Scientist: The target is a DUF3052 family protein.

Target sequence: MTPDSASLAAQLNLKRGMRVWVSGVPQEIAAAIDATVPGLSIEAAPSAGLDAALVVVPSREALATALERLRGLLAPSSFVWIGWRQGALGLDSPQLGDLVGPGWLVDVEPLVLVPGWRATKLVPRRRERVGG

Starting binder: QRALSSAGSMFSALDENGQPDPRYERLGALFERAIDGSDEYYRDPRKAAAARRVKERADETWLAMEDGASEEEAEREFERFVRREIRAVEAAQ

Computed backbone of the complex, before any changes:
């Protein structure tokens, strides 16, 4: 366990008490994050009431699948980090842009995880008000 | 300051611009002050379950504020809920 794992948890806004789905991340890294954040619950599959997700995807298809799995499971205050190896998604931008489409998530915060690996933070899109 | 930030707990939310929403942060701060920084609400199963219920209520309160509910009334109702939850879970011990 190195200081880099504690710094990673902080960069990803992973806080005590959160339930977090982690996928596509080496088990040693996931375990290190769990060890540095008190009361964090790392889950191998998403479930209703999830506070956060950290999903590293190898392809656009895997991204689409991950987003579909999250549909309906996030709370209004939840967020999702999508990570990828630079170049794997064919993007010039630090954000996913059109890959998330005009959907239920908004891409708000890019991050360079480590050299050669990118991530971005998605938050639920505010729903249109009901007309009364 | 150390008592005010909800950034140290699961009570953290960003708006669509990636900025913290002060209304949600105030709800989180109310809970964090009520538990006086106790780690038990994130480690003990019964207290953690109460904290989860408080978070669910905070999300509902936040959405109500976005829909036009009075922030002062909503915060008072939330605070009453928080106090009830804490009393219930601590009385059962």
């Amino acid at each position: 366990m190195t200081p880099d794992s504690a710094s990673l948890a902080a960069q990803l806004n992973l806080k005590r008490g959160m339930r977090v789905w982690v996928s596509g991340v080496p088990q040693e890294i996931a375990a290190a994050i769990d060890a540095t954040v008190p009361g964090l619950s790392i889950e191998a599959a998403p479930s209703a009431g999830l506070d956060a997700a950290l999903v590293v995807v190898p392809s656009r298809e895997a991204l689409a699948t991950a987003l579909e799995r999250l549909r309906g499971l996030l709370a209004p205050s939840s967020f999702v980090w999508i990570g990828w190896r630079q170049g794997a998604l064919g993007l010039d931008s630090p954000q996913l842009g059109d890959l998330v489409g005009p959907g239920w998530l908004v891409d708000v915060e890019p991050l360079v995880l480590v050299p050669g690996w990118r991530a971005t933070k998605l938050v639920p899109r505010r729903r249109e008000r009901v007309g009364g | 300051q150390r008592a005010l930030s909800s950034a140290g707990s699961m009570f953290s939310a960003l708006d669509e611009n990636g900025q913290p929403d002060p209304r949600y942060e105030r709800l989180g701060a109310l809970f964090e002050r009520a538990i006086d920084g106790s780690d038990e609400y994130y480690r003990d199963p019964r207290k953690a379950a109460a904290a989860r219920r408080v978070k669910e209520r905070a999300d509902e309160t936040w959405l109500a504020m976005e829909d036009g509910a009075s922030e002062e009334e909503a915060e008072r109702e939330f605070e009453r809920f928080v106090r009830r939850e804490i009393r219930a879970v601590e009385a059962a011990q």

Every structure and every effect on binding here is a computational prediction, not a measurement.

What's Glu16→Leu, in a binder loop, likely to do to binding?

Colleague: Likely diminish it. Glu16 rests against the target's Val106 and Arg126 and hydrogen-bonds to that arginine's backbone. Leucine still meets Arg126 but loses the rest, suggesting that a polar tip is useful here. The starting binder remains the parent sequence, the one each mutant is built on and compared with.

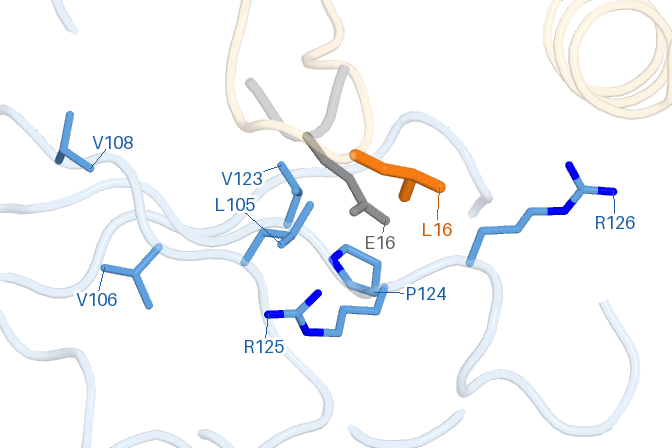
Glu16→Leu near target Val106, Arg125 and Arg126, with the old side chain gray, the new one orange and target residues blue. Each close-up shows one of several predicted models, with close polar atoms joined by dashes; the text goes by what most predictions agree on, which may be fewer bonds.

Scientist: Could the loop mutations Ala7→Lys and Met10→Gln cost the binder some of its grip?

Colleague: Yes, the predicted grip loosens. Position 7 loses its backbone hydrogen bond to target Lys15. Met10 lies against target Gly17 and Met18 and bonds backbone to backbone with Arg16, whereas glutamine only grazes that loop. Lost hydrophobic packing or a positive charge near Lys15 could be responsible.

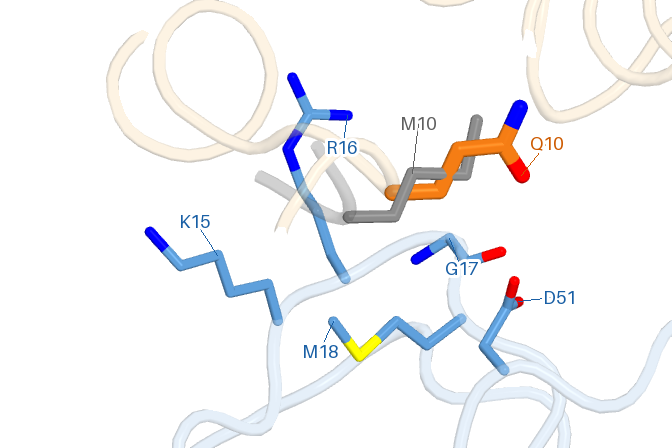
Met10→Gln beside target Lys15, Arg16, Gly17 and Met18.

Scientist: For binding, is Ala7→Gln with Lys55→Tyr, in helix 3, an upgrade or a downgrade?

Colleague: A large predicted downgrade. In the parent sequence, Ala7's backbone bonds to target Lys15, and Lys55 forms a salt bridge with target Asp51. The mutant can't be placed reliably on the target. Tyrosine lacks the charge for that bridge, a plausible cause, though either mutation may contribute.

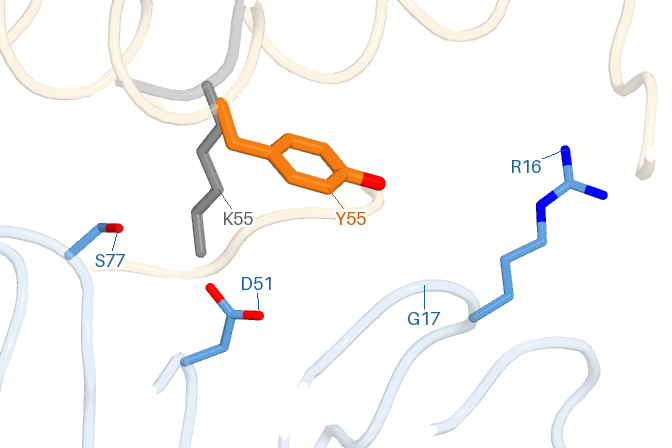
Lys55→Tyr with target Asp51 and Ser77.

Scientist: What are Ala13→Glu and Leu14→Tyr, both in the loop, likely to do to binding?

Colleague: Likely weaken it. Position 13 still touches target Ser77, and position 14 target Lys121. The glutamate even adds a salt bridge to target Arg126, so the contacts don't explain the decline.

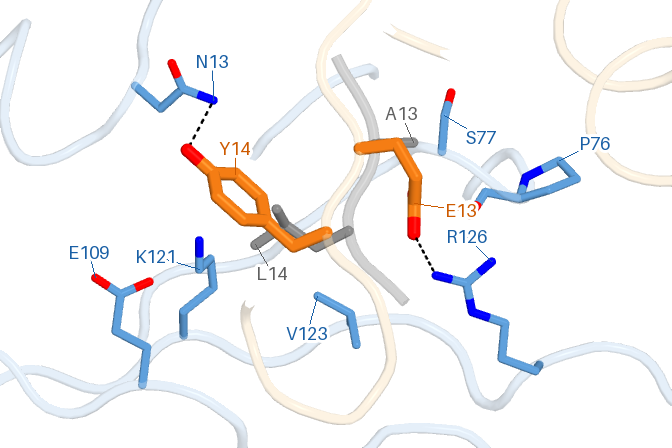
Ala13→Glu and Leu14→Tyr among target Ser77, Lys121, Val123 and Arg126.

Scientist: Could Met10→Ile, together with Asp67→Glu in helix 3, loosen the binder's hold?

Colleague: Yes, it's predicted to slacken. Isoleucine keeps methionine's contact with target Gly17 and Met18 but not the backbone bond to Arg16. Position 67 loses a faint contact with target Arg129. A branched side chain may fit the loop less well, but the two effects can't be separated.

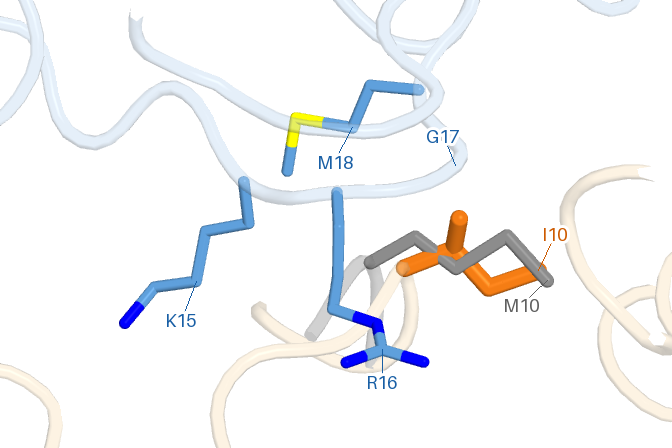
Met10→Ile beside target Arg16, Gly17 and Met18.

Scientist: Is Tyr24→Met in helix 1, with Asp59→Asn in helix 3, an upgrade or a downgrade?

Colleague: A steep downgrade in predicted binding. Both original residues hydrogen-bond to target Ser77, and Asp59 also sits against target Pro76. Methionine has no hydroxyl and asparagine no charge, so bonding to that serine may suffer. The mutant's position is too uncertain to read new contacts from.

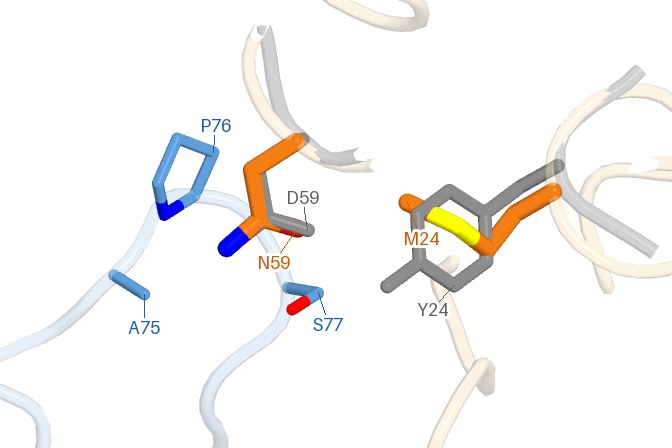
Tyr24→Met and Asp59→Asn near target Pro76 and Ser77, with the mutant laid onto the parent sequence's pose.

Scientist: What's the likely effect on binding of Ser38→Lys, in a loop, plus Tyr42→Phe in helix 2?

Colleague: Likely next to nothing, and the parent sequence stays. Neither residue at 38 makes lasting contact with the target. Phenylalanine lies against target Arg16 and Gly17 as tyrosine does, suggesting that the hydroxyl is dispensable.

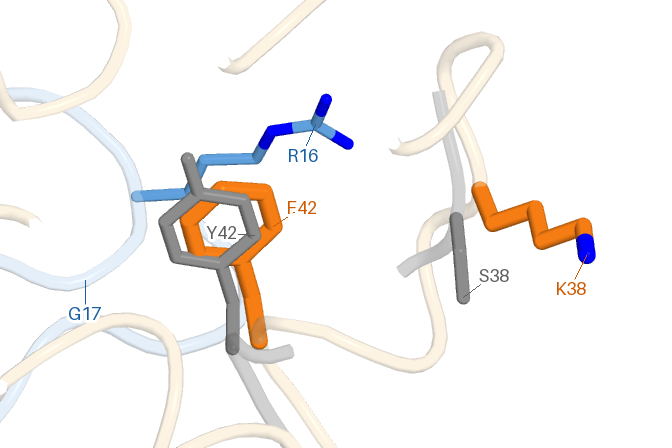
Ser38→Lys and Tyr42→Phe with target Arg16 and Gly17.

Scientist: Could Ala7→Trp with Met10→Arg cost the binder some grip?

Colleague: Yes, a great deal in the prediction. Both positions lose their original contacts: tryptophan just brushes target Asn13, and arginine lies against target Lys15. The binder shifts, and its Glu32 loses a salt bridge to target Arg16. Added bulk and positive charge may both be awkward beside this basic loop.

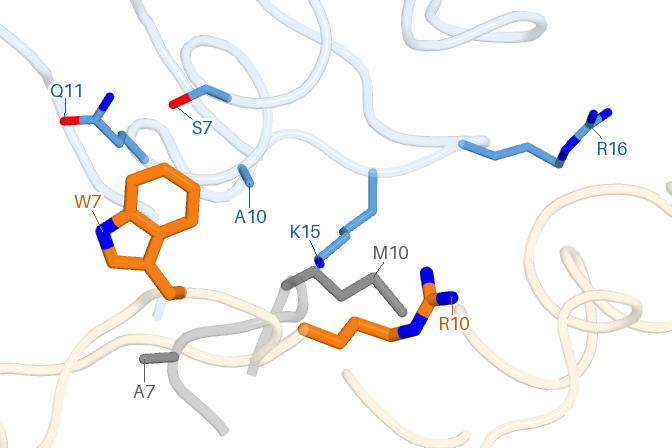
Ala7→Trp and Met10→Arg near target Lys15 and Arg16, with the old binder laid onto the new pose.

Scientist: Is the loop mutant with Ala7→Ile and Gly8→Val a step up or down for binding?

Colleague: A predicted step down. The backbone bonds from Ala7 to target Lys15 and from Gly8 to target Arg16 disappear, leaving valine skimming Lys15. Both new side chains branch close to the backbone, which may restrict the shape this loop needs.

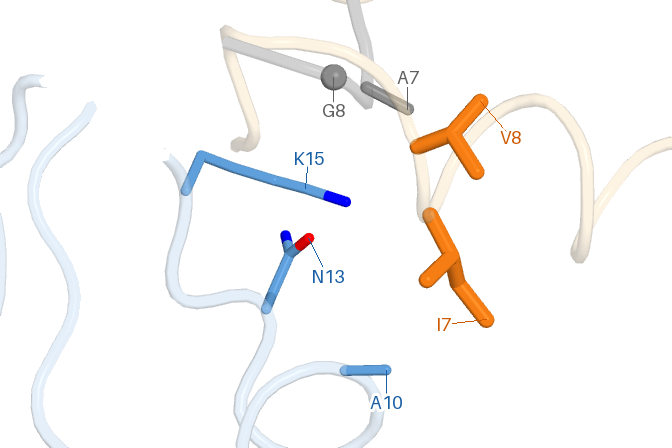
Ala7→Ile and Gly8→Val near target Asn13 and Lys15.

Scientist: What's Asp15→Ile, further along that loop, likely to do to binding?

Colleague: Likely reduce it. Aspartate only grazes target Val108 and Val123, and isoleucine does no more at Val106. Yet the binder shifts, and its Met10 loses contact with target Gly17 and its bond to Arg16. Asp15 may help shape the binder's loop.

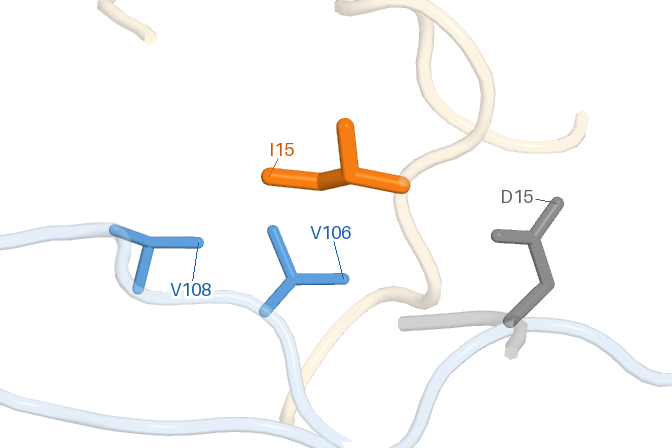
Asp15→Ile near target Val106 and Val108, with the old binder laid onto the new pose.

Scientist: Could Gly8→Asp, with Ile35→Thr in helix 1, cost the binder some grip?

Colleague: No, the predicted grip tightens, and this becomes the parent sequence. Asp8 keeps the backbone bond to target Arg16, while position 35 stays off the interface. Target Ser77 gains a hydrogen bond from binder Lys55 and loses that from Tyr24. A negative charge may suit target Lys15 and Arg16, but neither mutation can be credited alone.

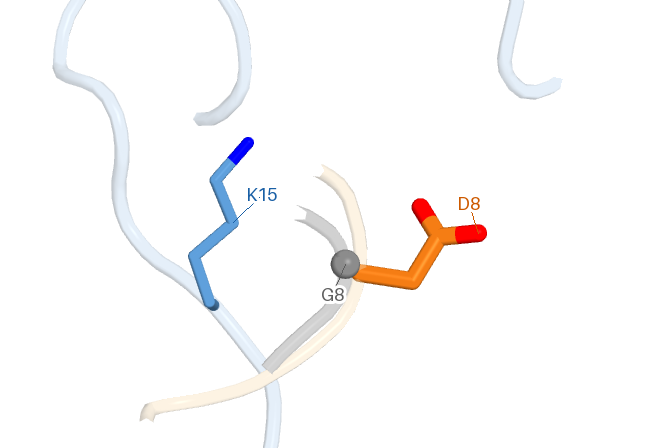
Gly8→Asp beside target Lys15.

Scientist: Is Glu66→Val with Asp67→Leu, in helix 3, an upgrade or a downgrade?

Colleague: A downgrade in computed binding. Valine meets target Arg126 more closely than glutamate does, and leucine newly reaches target Val130, but binder Asp8 loses its bond to target Arg16. Removing acidic residues beside an arginine-rich stretch may cost more than the packing returns.

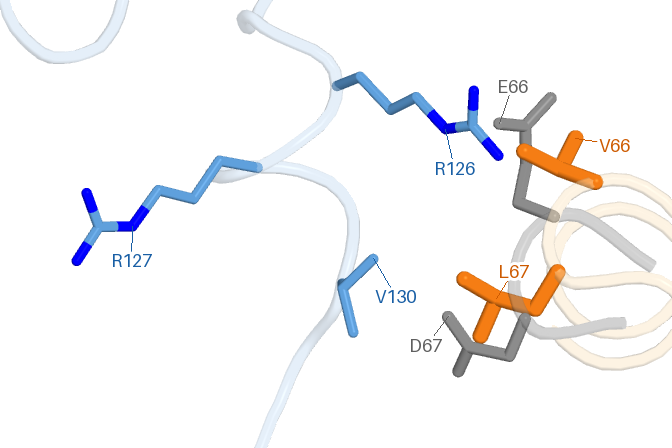
Glu66→Val and Asp67→Leu with target Arg126, Arg127 and Val130.

Scientist: What's Tyr42→Asn likely to do to binding?

Colleague: Likely diminish it sharply. Asparagine still touches target Arg16 and trades packing against Gly17 for a hydrogen bond to its backbone. But the binder shifts, and its Asp8 and Met10 lose their backbone bonds to target Arg16. Since phenylalanine is tolerated here, the aromatic ring is probably what matters.

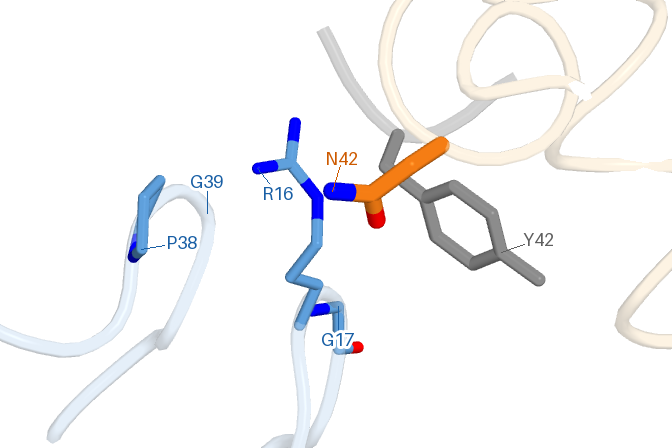
Tyr42→Asn among target Arg16, Gly17, Pro38 and Gly39.

Scientist: Could Glu32→Gln in helix 1, with Glu66→Lys, loosen the hold?

Colleague: Yes, the modelled hold weakens. Position 32 brushes target Arg16 either way. Lys66 settles against target Arg126, which gains a salt bridge with binder Asp67, but binder Glu16 comes away from target Val106 and Arg125. Both mutations remove negative charge near arginines, which may explain the decline.

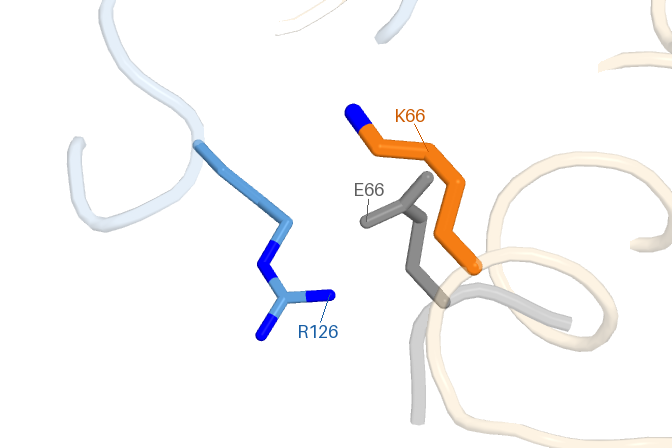
Glu66→Lys beside target Arg126.

Scientist: For binding, is Asp59→Glu an upgrade or a downgrade?

Colleague: A predicted downgrade. Glutamate keeps the contacts with target Pro76 and Ser77 and adds a bond to the serine's backbone. Elsewhere, though, binder Ala7, Leu14 and Glu16 lose contacts with target Lys15, Val123 and Val106, respectively. The longer side chain may fit locally at the loop's expense.

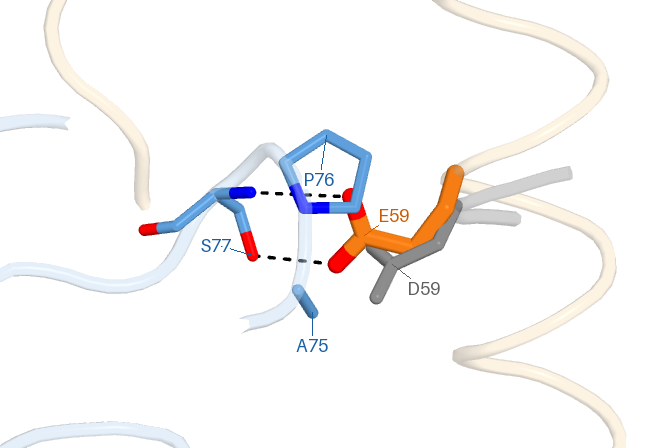
Asp59→Glu beside target Ala75, Pro76 and Ser77.

Scientist: What's Ala13→Leu likely to do to binding?

Colleague: Likely enhance it, so this is the new parent sequence. Alanine touches target Ser77, while leucine also reaches Pro76. Covering the proline's nonpolar ring seems to outweigh losing the backbone bonds from binder Asp8 and Met10 to target Arg16.

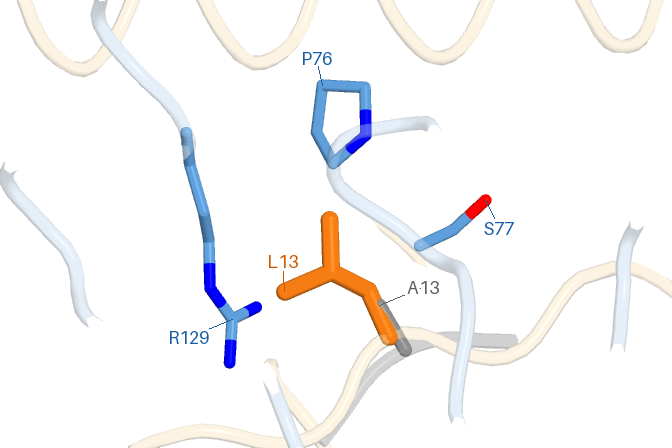
Ala13→Leu with target Pro76, Ser77 and Arg129.

Scientist: Could Tyr41→Trp in helix 2, with Arg46→Glu in helix 3, cost some grip?

Colleague: No, the grip is predicted to tighten, and both join the parent sequence. Neither position makes lasting contact with the target before or after, but binder Asp39 and Arg43 now rest against target Pro38. The effect may be indirect, through how helix 2 sits, and either mutation could be responsible.

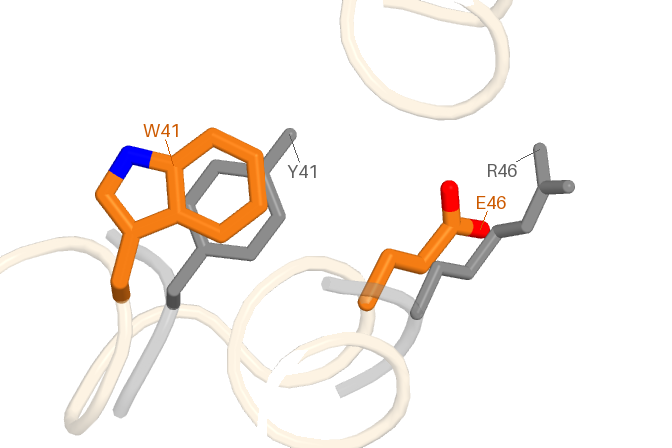
Tyr41→Trp and Arg46→Glu, with no target residue close enough to draw.

Scientist: Is Lys55→Leu an upgrade or a downgrade?

Colleague: A large downgrade in predicted binding. Lysine forms a salt bridge with target Asp51 and a hydrogen bond with target Ser77. Leucine can form neither and hardly reaches them. The charged tip probably matters, which also fits the mutant carrying tyrosine here.

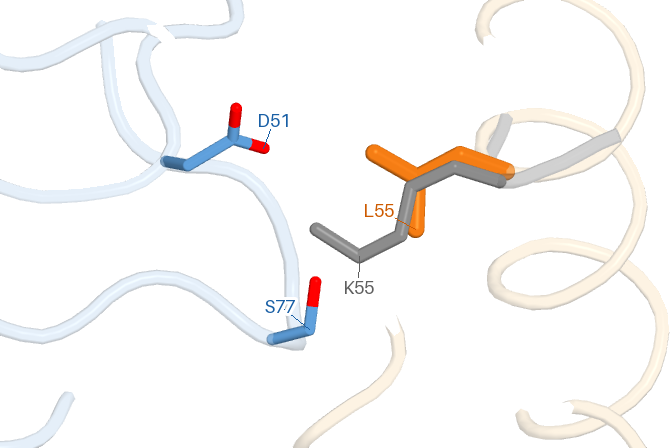
Lys55→Leu with target Asp51 and Ser77.

Scientist: Which design is best overall?

Colleague: The one carrying Gly8→Asp, Ala13→Leu, Ile35→Thr, Tyr41→Trp and Arg46→Glu. Its predicted binding is far better than the starting binder's, and its interface is modelled with confidence.

Final binder: QRALSSADSMFSLLDENGQPDPRYERLGALFERATDGSDEWYRDPEKAAAARRVKERADETWLAMEDGASEEEAEREFERFVRREIRAVEAAQ

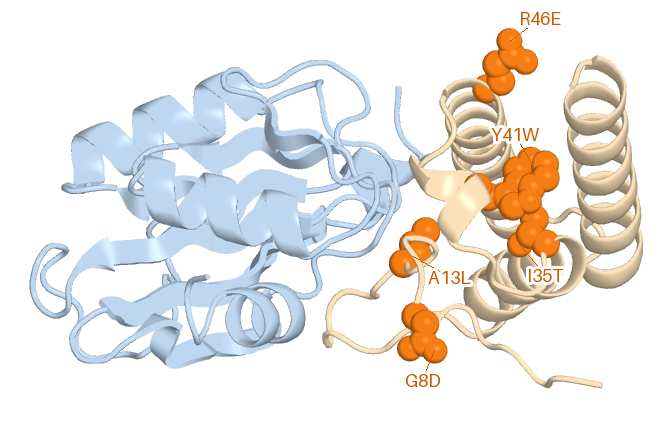
The final complex, with the target pale blue, the binder pale orange and side chains that differ from the start as orange spheres.

Scientist: So what does this target want from a binder?

Colleague: Around target Asp51, Pro76 and Ser77, the predictions favor a positively charged lysine at binder position 55, a short acidic aspartate at 59 and a hydrophobic leucine at 13. Along the target loop from Lys15 to Met18, they favor an aromatic ring at binder position 42 and, judging from paired mutations, keeping Ala7 and Met10. They also favor acidic residues facing the target's arginines: Glu16 near Arg125 and Arg126 and, less certainly, Glu66 near Arg126 and Glu32 near Arg16.

They argue against removing the charge at 55 or the ring at 42, lengthening Asp59, or making binder Asp15 or Glu16 hydrophobic. Every mutant with a larger residue at 7 also fares worse, though each carries another mutation. An added salt bridge or hydrogen bond doesn't ensure better predicted binding, so judge each against what happens across the whole interface.